Interviewer: The target is a bacterial N-acetyltransferase domain-containing protein: MEHAIAHQTDKSRYVLTVDGTEAGACYYVDAGDTREFNHTVIKDAFRGQGLSAPLIKAALDDARGVGKQVIASCSAVAHFIEKNPEYRDLLRPEGI

The starting binder is an antibody Fv: VH: EVQLVQSGAEVKKPGESLKISCQAFGYDFLYDPLEWIRQMPGQGLEWIGLIFPHNSRTNYNENFKGQATLSADKSSSTAYLQWSSLKASDTAMYFCARLEISVVKKRLTYYWGQGTMVTVSS VL: DVVMTQTPLSLPVTPGEPASISCTSGQSLLSSRGKNYLHWYLQKPGQSPKLLIYKASNRASGVPDRFSGSGSGTDFTLKISRVEAEDVGVYFCSQRLSWPPTFGQGTKLEIK

This is the structural model for those sequences.
Amino acid sequence: MEHAIAHQTDKSRYVLTVDGTEAGACYYVDAGDTREFNHTVIKDAFRGQGLSAPLIKAALDDARGVGKQVIASCSAVAHFIEKNPEYRDLLRPEGI
Amino acid sequence: EVQLVQSGAEVKKPGESLKISCQAFGYDFLYDPLEWIRQMPGQGLEWIGLIFPHNSRTNYNENFKGQATLSADKSSSTAYLQWSSLKASDTAMYFCARLEISVVKKRLTYYWGQGTMVTVSS
Amino acid sequence: DVVMTQTPLSLPVTPGEPASISCTSGQSLLSSRGKNYLHWYLQKPGQSPKLLIYKASNRASGVPDRFSGSGSGTDFTLKISRVEAEDVGVYFCSQRLSWPPTFGQGTKLEIK
């Protein structure tokens, strides 16, 4: 199983593909230096395979690389950060 | 039980340097930011800066850049504040504080150390 | 730096009476996401400050419901519905929207 993640800046999302098929996306809204992740979806055919983790990881790694502070309003992203606390330095302290 | 234990009071002369410590207990030291705030006699509080211990990222109050240096020792769960070339006006109670963030529950909590009194006088 | 101004600076209160403290920010603390990045702290005599209210109106864990915060933008109020003896100390407001975080000069609450 080969998955890939692409940043579609024009649609404000990160897209997960599995063997070339779109499997999910992580959406955001930017405001200045802040990126708010507000919606994450994994398509039904791909659920239960742990695929949201690599998608969210890639989104957070990219946000770090471009200097964005993160608001995790989406429950999937918030849960990911809870499980992977090395990403807590991206949070605005009050970005909850 | 979360606890921040700071090193003892210090008496210094102008021009000397300072290194004080803040040892963390009861939480995962690496991943919450640890902040330093000082309180001058009869005056309000001044934020000095913060550090994320796991990667040593820091943010400083611009007013204290070049004077304050923050560091952390992961193995001992200890944060340090260093201050170069002390002045009498740096006399203050220095606090470390841990910001606890519950991302899922959307809550904030602060835990403060007991403070380290630093007196700078000739 | 964002200037935070508290009034009054000294607040003598008879136990059981209400108390009110005002905090004014030199610029709006309302974020683009609709949150006010204004916090209140209490420093009891001989102790470190403790978080009392965060984001203008949310009580921190363990804080009695006689404490409430209100306001938005530049003007904020902390209210104590009935002051108790253990409420004595210095109250600080603080903003954390604009870096560095800044604090008001403090309001000393005393029992008269």

Where do they meet?

Designer: Mainly along the target's C-terminal helices and loops, from Ala72 to Ile96, plus Glu36 and Ile71 on strands. HC and LC mark the binder's heavy and light chains, each numbered sequentially; unmarked residues are the target's. All structures and binding effects here are predictions, and none is measured.

Interviewer: HC Arg107, in CDR-H3, grazes Ile96. How does HC Arg107→Lys fare against the starting design?

Designer: About equally, by prediction. Lysine keeps the charge and the faint contact, so little seems to change. The starting design stays.

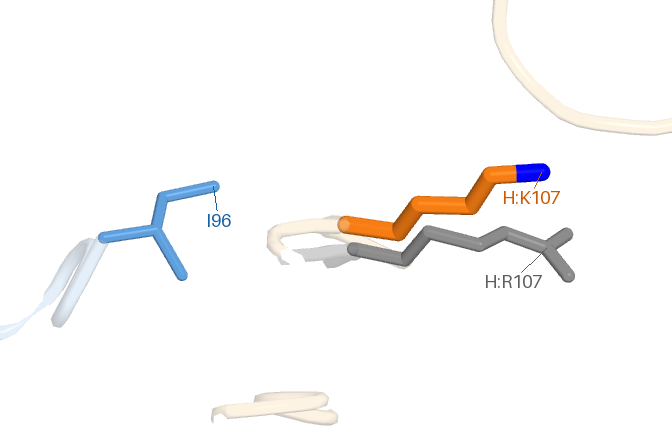
HC Arg107→Lys beside target Ile96, with the old side chain gray, the new one orange and target residues blue. Each close-up shows one of several predicted models, with close polar atoms joined by dashes; the text counts only contacts that most of the models share.

Interviewer: LC Tyr37, in CDR-L1, rests against Glu94. Could LC Tyr37→Pro weaken the interaction?

Designer: Unlikely; it should stay similar. Proline still meets Glu94, though hydrogen bonds elsewhere to Arg88 and Ile96 disappear. It is not adopted.

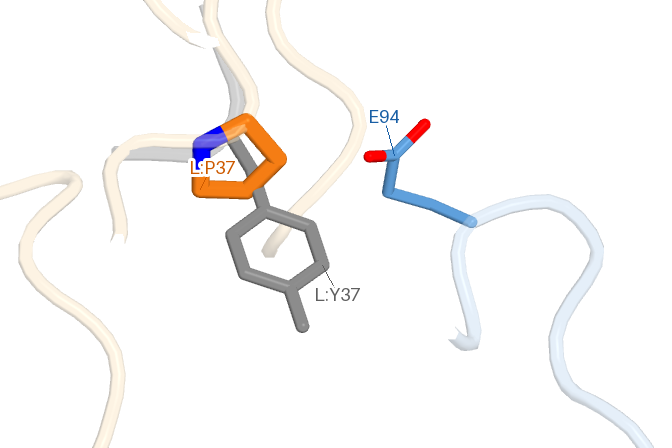
LC Tyr37→Pro near target Glu94, with the old binder overlaid on the new pose.

Interviewer: HC Ser102 brushes Ile96, and LC Ser98 has no lasting contact. True or false: HC Ser102→Thr/LC Ser98→Asp binds about as well as the starting design?

Designer: True, as modelled. Neither new residue engages the target steadily, and losing the salt bridge from HC Arg57 to Asp89 has no evident cost. Neither substitution is kept.

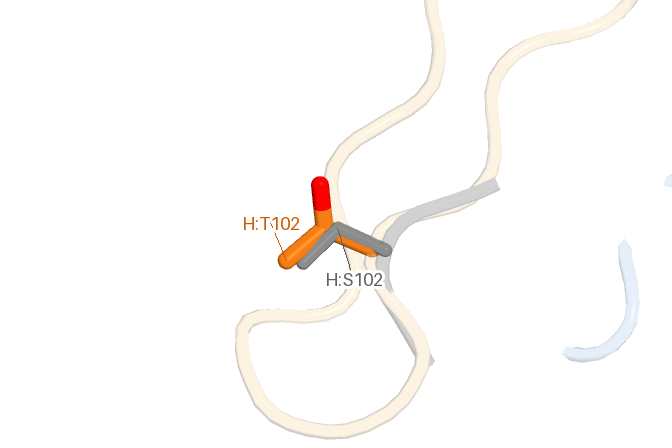
HC Ser102→Thr, with no target residue close enough to draw.

Interviewer: HC Tyr31, in CDR-H1, lies against Pro85 and Glu86. Does HC Tyr31→Pro strengthen the hold?

Designer: No, predicted binding gets weaker. The mutant has no reliable pose, so I can only suspect that the aromatic ring is missed.

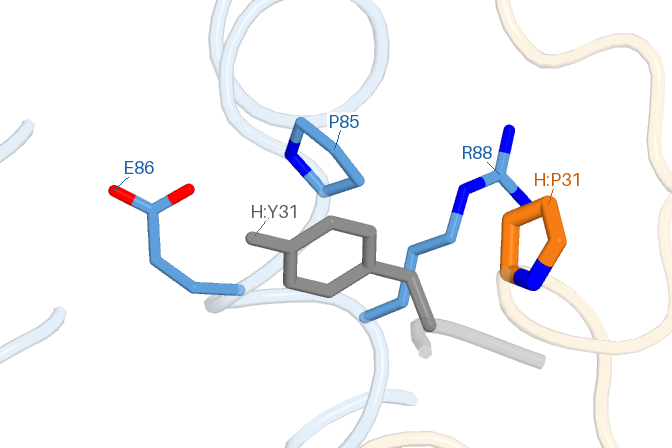
HC Tyr31→Pro with target Pro85, Glu86 and Arg88.

Interviewer: LC Arg96, in CDR-L3, contacts Glu94 and forms a salt bridge with it. What happens with LC Arg96→Leu?

Designer: Binding probably improves greatly. Leucine settles against Pro93, while HC Tyr31 and HC Ile101 gain packing on Arg88 and HC Ser102 hydrogen-bonds to Glu82. A few other contacts go. A nonpolar neighbor for the proline ring seems worth more than the salt bridge. This becomes the best design so far.

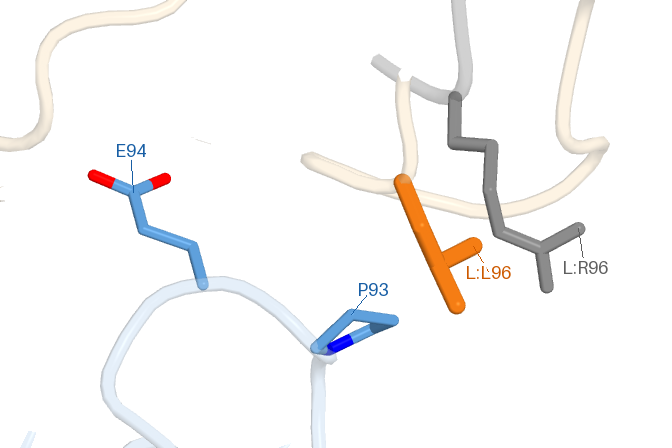
LC Arg96→Leu with target Pro93 and Glu94.

Interviewer: HC Val104 now touches His79 and Glu82. What affinity change is expected for HC Val104→Tyr?

Designer: A large predicted decrease. Tyrosine keeps both contacts and adds a backbone hydrogen bond to Glu82, but HC Ser102 loses its bond there and HC Tyr31 leaves Arg88. The bulky ring may shift the loop.

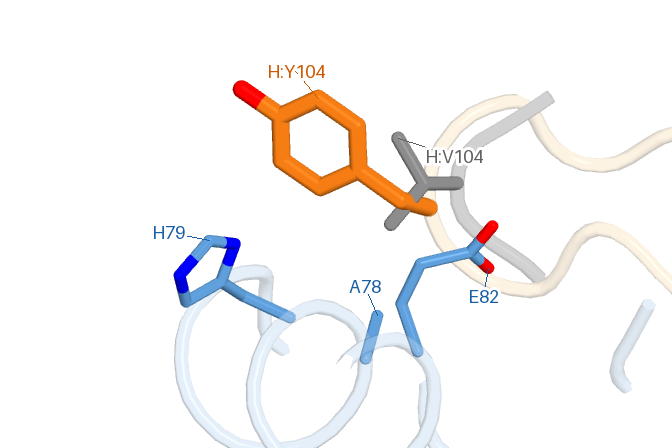
HC Val104→Tyr with target Ala78, His79 and Glu82.

Interviewer: HC Leu108 sits against Pro93 and Ile96. How does HC Leu108→Phe compare with the best design so far?

Designer: It is predicted to fare far worse. Phenylalanine finds no stable contact, and HC Tyr31 and HC Ile101 stop packing on Arg88. The ring probably cannot fit where leucine does.

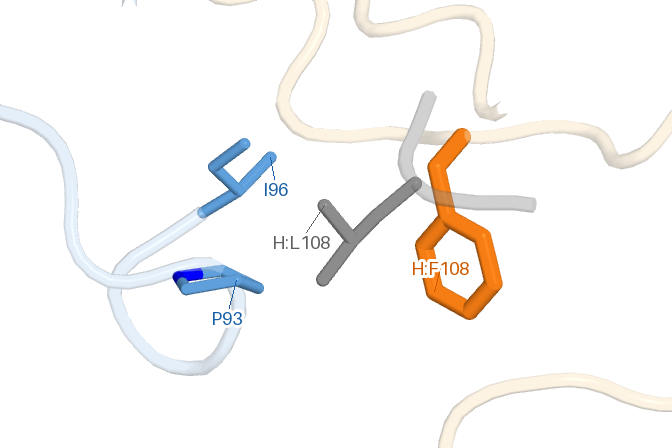
HC Leu108→Phe with target Pro93 and Ile96.

Interviewer: HC Asp32 forms a salt bridge with Arg88. Could HC Asp32→Asn weaken the interaction?

Designer: Yes, it likely weakens it greatly. Asparagine still hydrogen-bonds to Arg88, but the surrounding packing on that arginine is lost. Since the two side chains are so alike in shape, the charge appears to matter.

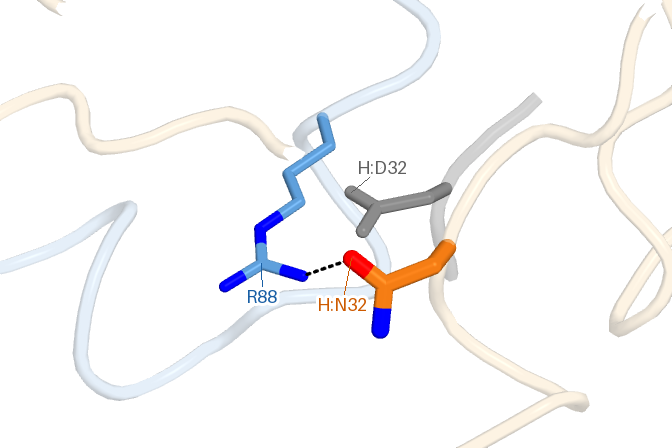
HC Asp32→Asn with target Arg88.

Interviewer: HC Lys106 leans on Ile96, and LC Ser32 skims Glu94. True or false: HC Lys106→Arg/LC Ser32→Ala binds about as well as the best design so far?

Designer: False; it is predicted to bind better. Arginine hydrogen-bonds to the backbones of Ala72, Ser73 and Gly95 and contacts Ser73 and Ile96, while alanine still only skims Glu94. Arginine's several donors suit backbone carbonyls, though the two substitutions' effects cannot be separated. Both join the best design so far.

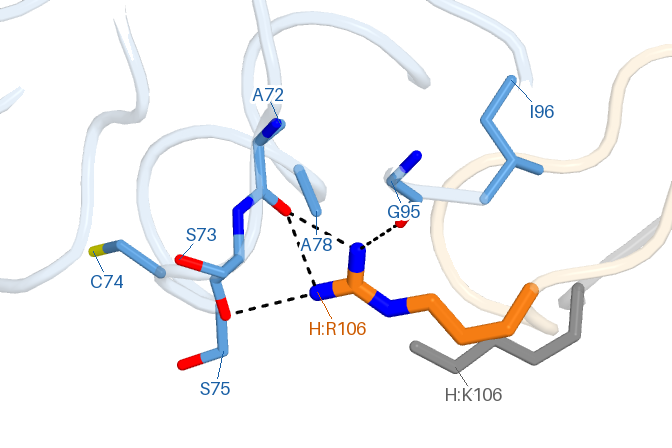
HC Lys106→Arg with target residues including Ala72, Ser73, Gly95 and Ile96.

Interviewer: With that arginine bridging three backbone groups, does HC Arg106→Tyr strengthen the hold?

Designer: No, computed binding gets weaker. Tyrosine makes none of those bonds and hardly reaches Ile96, suggesting this spot prefers a long, flexible hydrogen-bond donor.

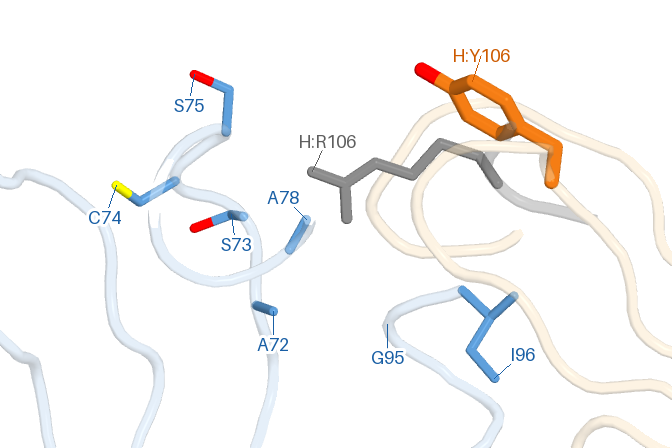
HC Arg106→Tyr with target residues including Ala72, Ser73, Gly95 and Ile96.

Interviewer: HC Tyr31 now covers Pro85, Glu86 and Arg88. HC Val103 touches Ala78 and Leu91, with a backbone bond to Glu82. What happens with HC Tyr31→Gly/HC Val103→Leu?

Designer: Binding probably deteriorates. Leucine keeps valine's contacts and adds Ile81, but glycine offers only a backbone bond to Arg88, and HC Val104 loses its bond to Glu82. The missing ring is a plausible cause, although either substitution could contribute.

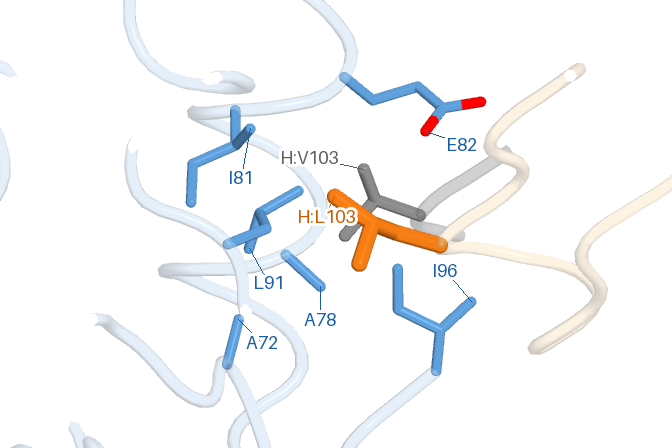
HC Val103→Leu with target residues including Ala78, Ile81, Glu82 and Leu91.

Interviewer: Back to HC Leu108, against Pro93 and Ile96. What affinity change is expected for HC Leu108→Ile?

Designer: A large decrease is predicted. Isoleucine touches the same pair, and only the packing of HC Ile101 on Arg88 disappears. The contacts hardly explain so large a drop; perhaps branching nearer the backbone suits the loop poorly.

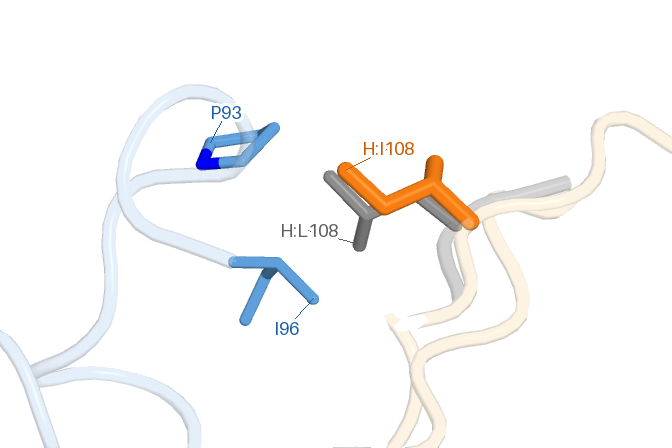
HC Leu108→Ile with target Pro93 and Ile96.

Interviewer: HC Phe52, in CDR-H2, contacts Arg88 and Asp89. How does HC Phe52→Tyr fare?

Designer: About equally in the prediction. Tyrosine keeps Asp89 but loses Arg88, and the added hydroxyl seems tolerated. Phenylalanine stays.

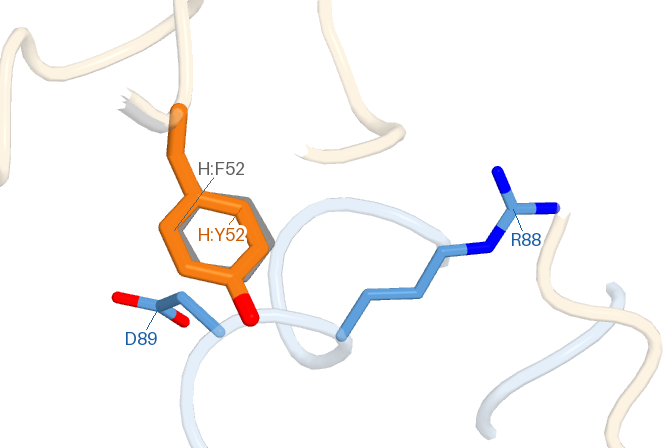
HC Phe52→Tyr with target Arg88 and Asp89.

Interviewer: Could HC Tyr31→Gln, replacing the ring over Pro85, Glu86 and Arg88, weaken the interaction?

Designer: Yes, it likely does. Glutamine makes just a backbone bond to Arg88. Every replacement so far accompanies weaker predicted binding, which suggests that tyrosine's broad face is what this surface needs.

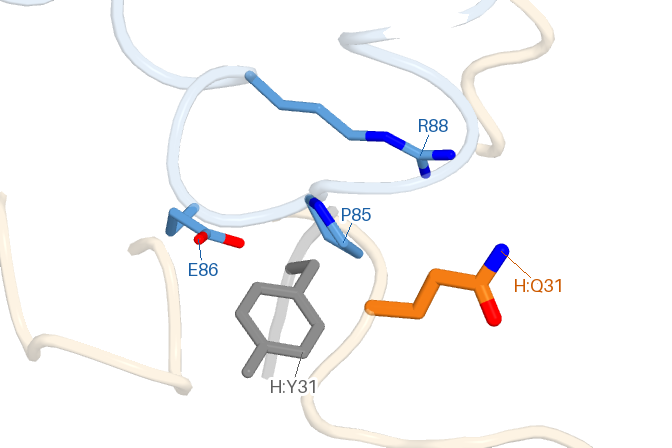
HC Tyr31→Gln with target Pro85, Glu86 and Arg88.

Interviewer: HC Arg57 forms a salt bridge with Asp89. True or false: HC Arg57→Leu binds about as well as the best design so far?

Designer: True, by prediction. Leucine rests against Asp89 instead, so this charge pair appears dispensable. With nothing gained, arginine remains.

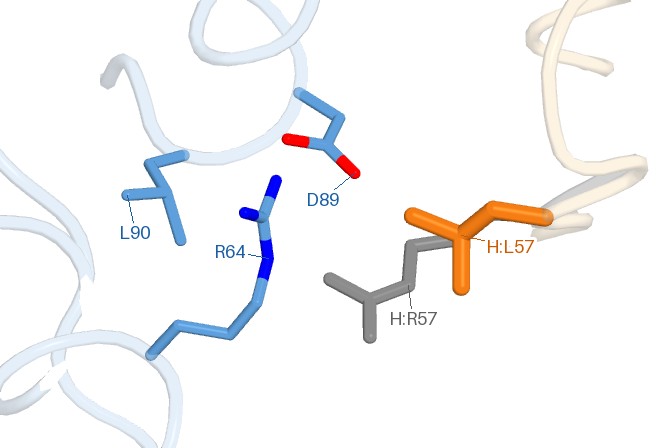
HC Arg57→Leu with target Arg64, Asp89 and Leu90.

Interviewer: HC Phe52 meets Arg88 and Asp89, while LC Lys55 hydrogen-bonds to the Ile96 backbone. Does HC Phe52→Asn/LC Lys55→Phe strengthen the hold?

Designer: No, modelled binding gets much weaker. Asparagine touches only Asp89, and phenylalanine contacts Ile96 without the hydrogen bond. HC Val103 and HC Val104 also lose their backbone bonds to Glu82. Either substitution, or both, could be responsible.

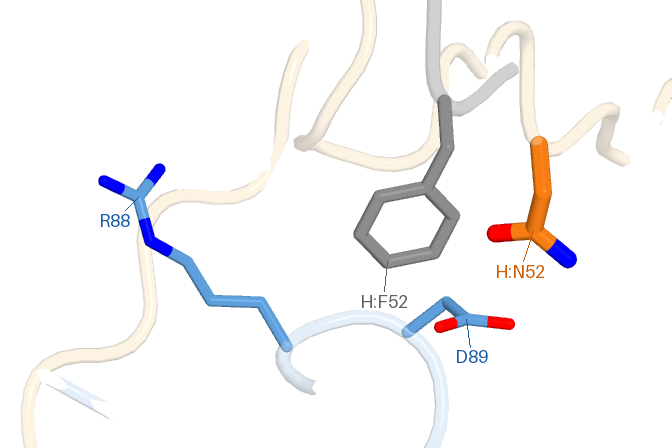
HC Phe52→Asn with target Arg88 and Asp89.

Interviewer: LC Leu96 nestles against Pro93. What happens with LC Leu96→Glu?

Designer: Binding probably deteriorates sharply. Glutamate only grazes Pro93 and Glu94, and HC Leu108 loses Pro93 too. Repulsion from Glu94 may contribute, but arginine also trails leucine here, so the position seems to favor a nonpolar side chain over either charge.

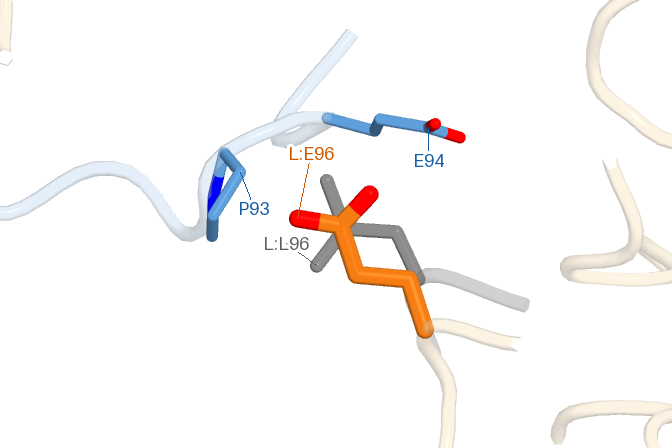
LC Leu96→Glu near target Pro93 and Glu94, with the old binder overlaid on the new pose.

Interviewer: HC Ser102 lightly touches Glu82 and Ile96, and HC Leu108 spans Pro93 and Ile96. What affinity change is expected for HC Ser102→Asp/HC Leu108→Thr?

Designer: A large computed decrease. Aspartate puts a negative charge near Glu82, threonine loses Pro93, and both backbone bonds to Glu82 vanish. Repulsion and poorer packing are both plausible, and this mutant cannot separate them.

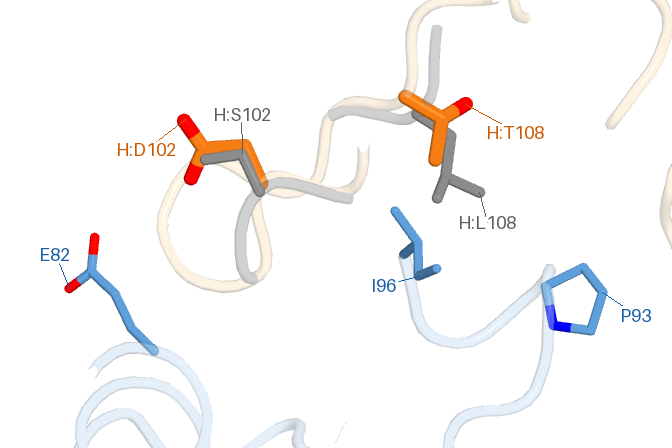
HC Ser102→Asp/HC Leu108→Thr with target Glu82, Pro93 and Ile96.

Interviewer: Which design is best overall?

Designer: The one carrying HC Lys106→Arg/LC Ser32→Ala/LC Arg96→Leu, which has a confidently modelled interface and is predicted to bind far better than the start: VH: EVQLVQSGAEVKKPGESLKISCQAFGYDFLYDPLEWIRQMPGQGLEWIGLIFPHNSRTNYNENFKGQATLSADKSSSTAYLQWSSLKASDTAMYFCARLEISVVKRRLTYYWGQGTMVTVSS VL: DVVMTQTPLSLPVTPGEPASISCTSGQSLLSARGKNYLHWYLQKPGQSPKLLIYKASNRASGVPDRFSGSGSGTDFTLKISRVEAEDVGVYFCSQLLSWPPTFGQGTKLEIK

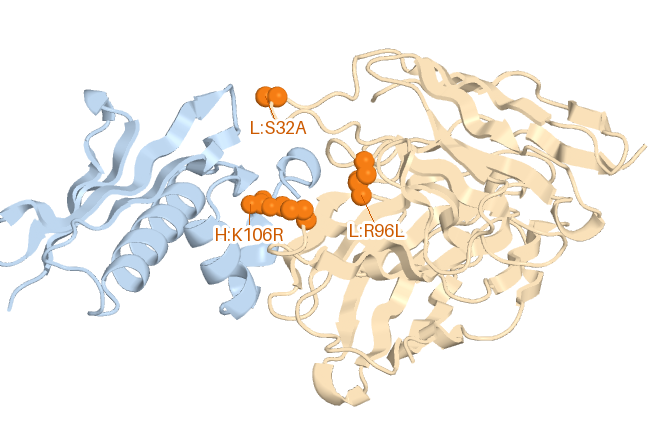
The final complex, with the target pale blue, the binder pale orange and side chains that differ from the start as orange spheres.

Interviewer: What does this target want from a binder?

Designer: The predictions favor leucines at LC 96 and HC 108 around Pro93, aspartate at HC 32 paired with Arg88, and tyrosine at HC 31 across Pro85, Glu86 and Arg88. They also favor arginine at HC 106, reaching the backbone of Ala72, Ser73 and Gly95, and compact valine at HC 104 beside Glu82. HC 52 accepts phenylalanine or tyrosine, and HC 57 need not be charged.

They disfavor charge at LC 96, reshaping HC Leu108 even to isoleucine, neutralizing HC Asp32, removing the ring at HC 31, and tyrosine at HC 104 or HC 106. Less certainly, they also argue against an acidic side chain near Glu82.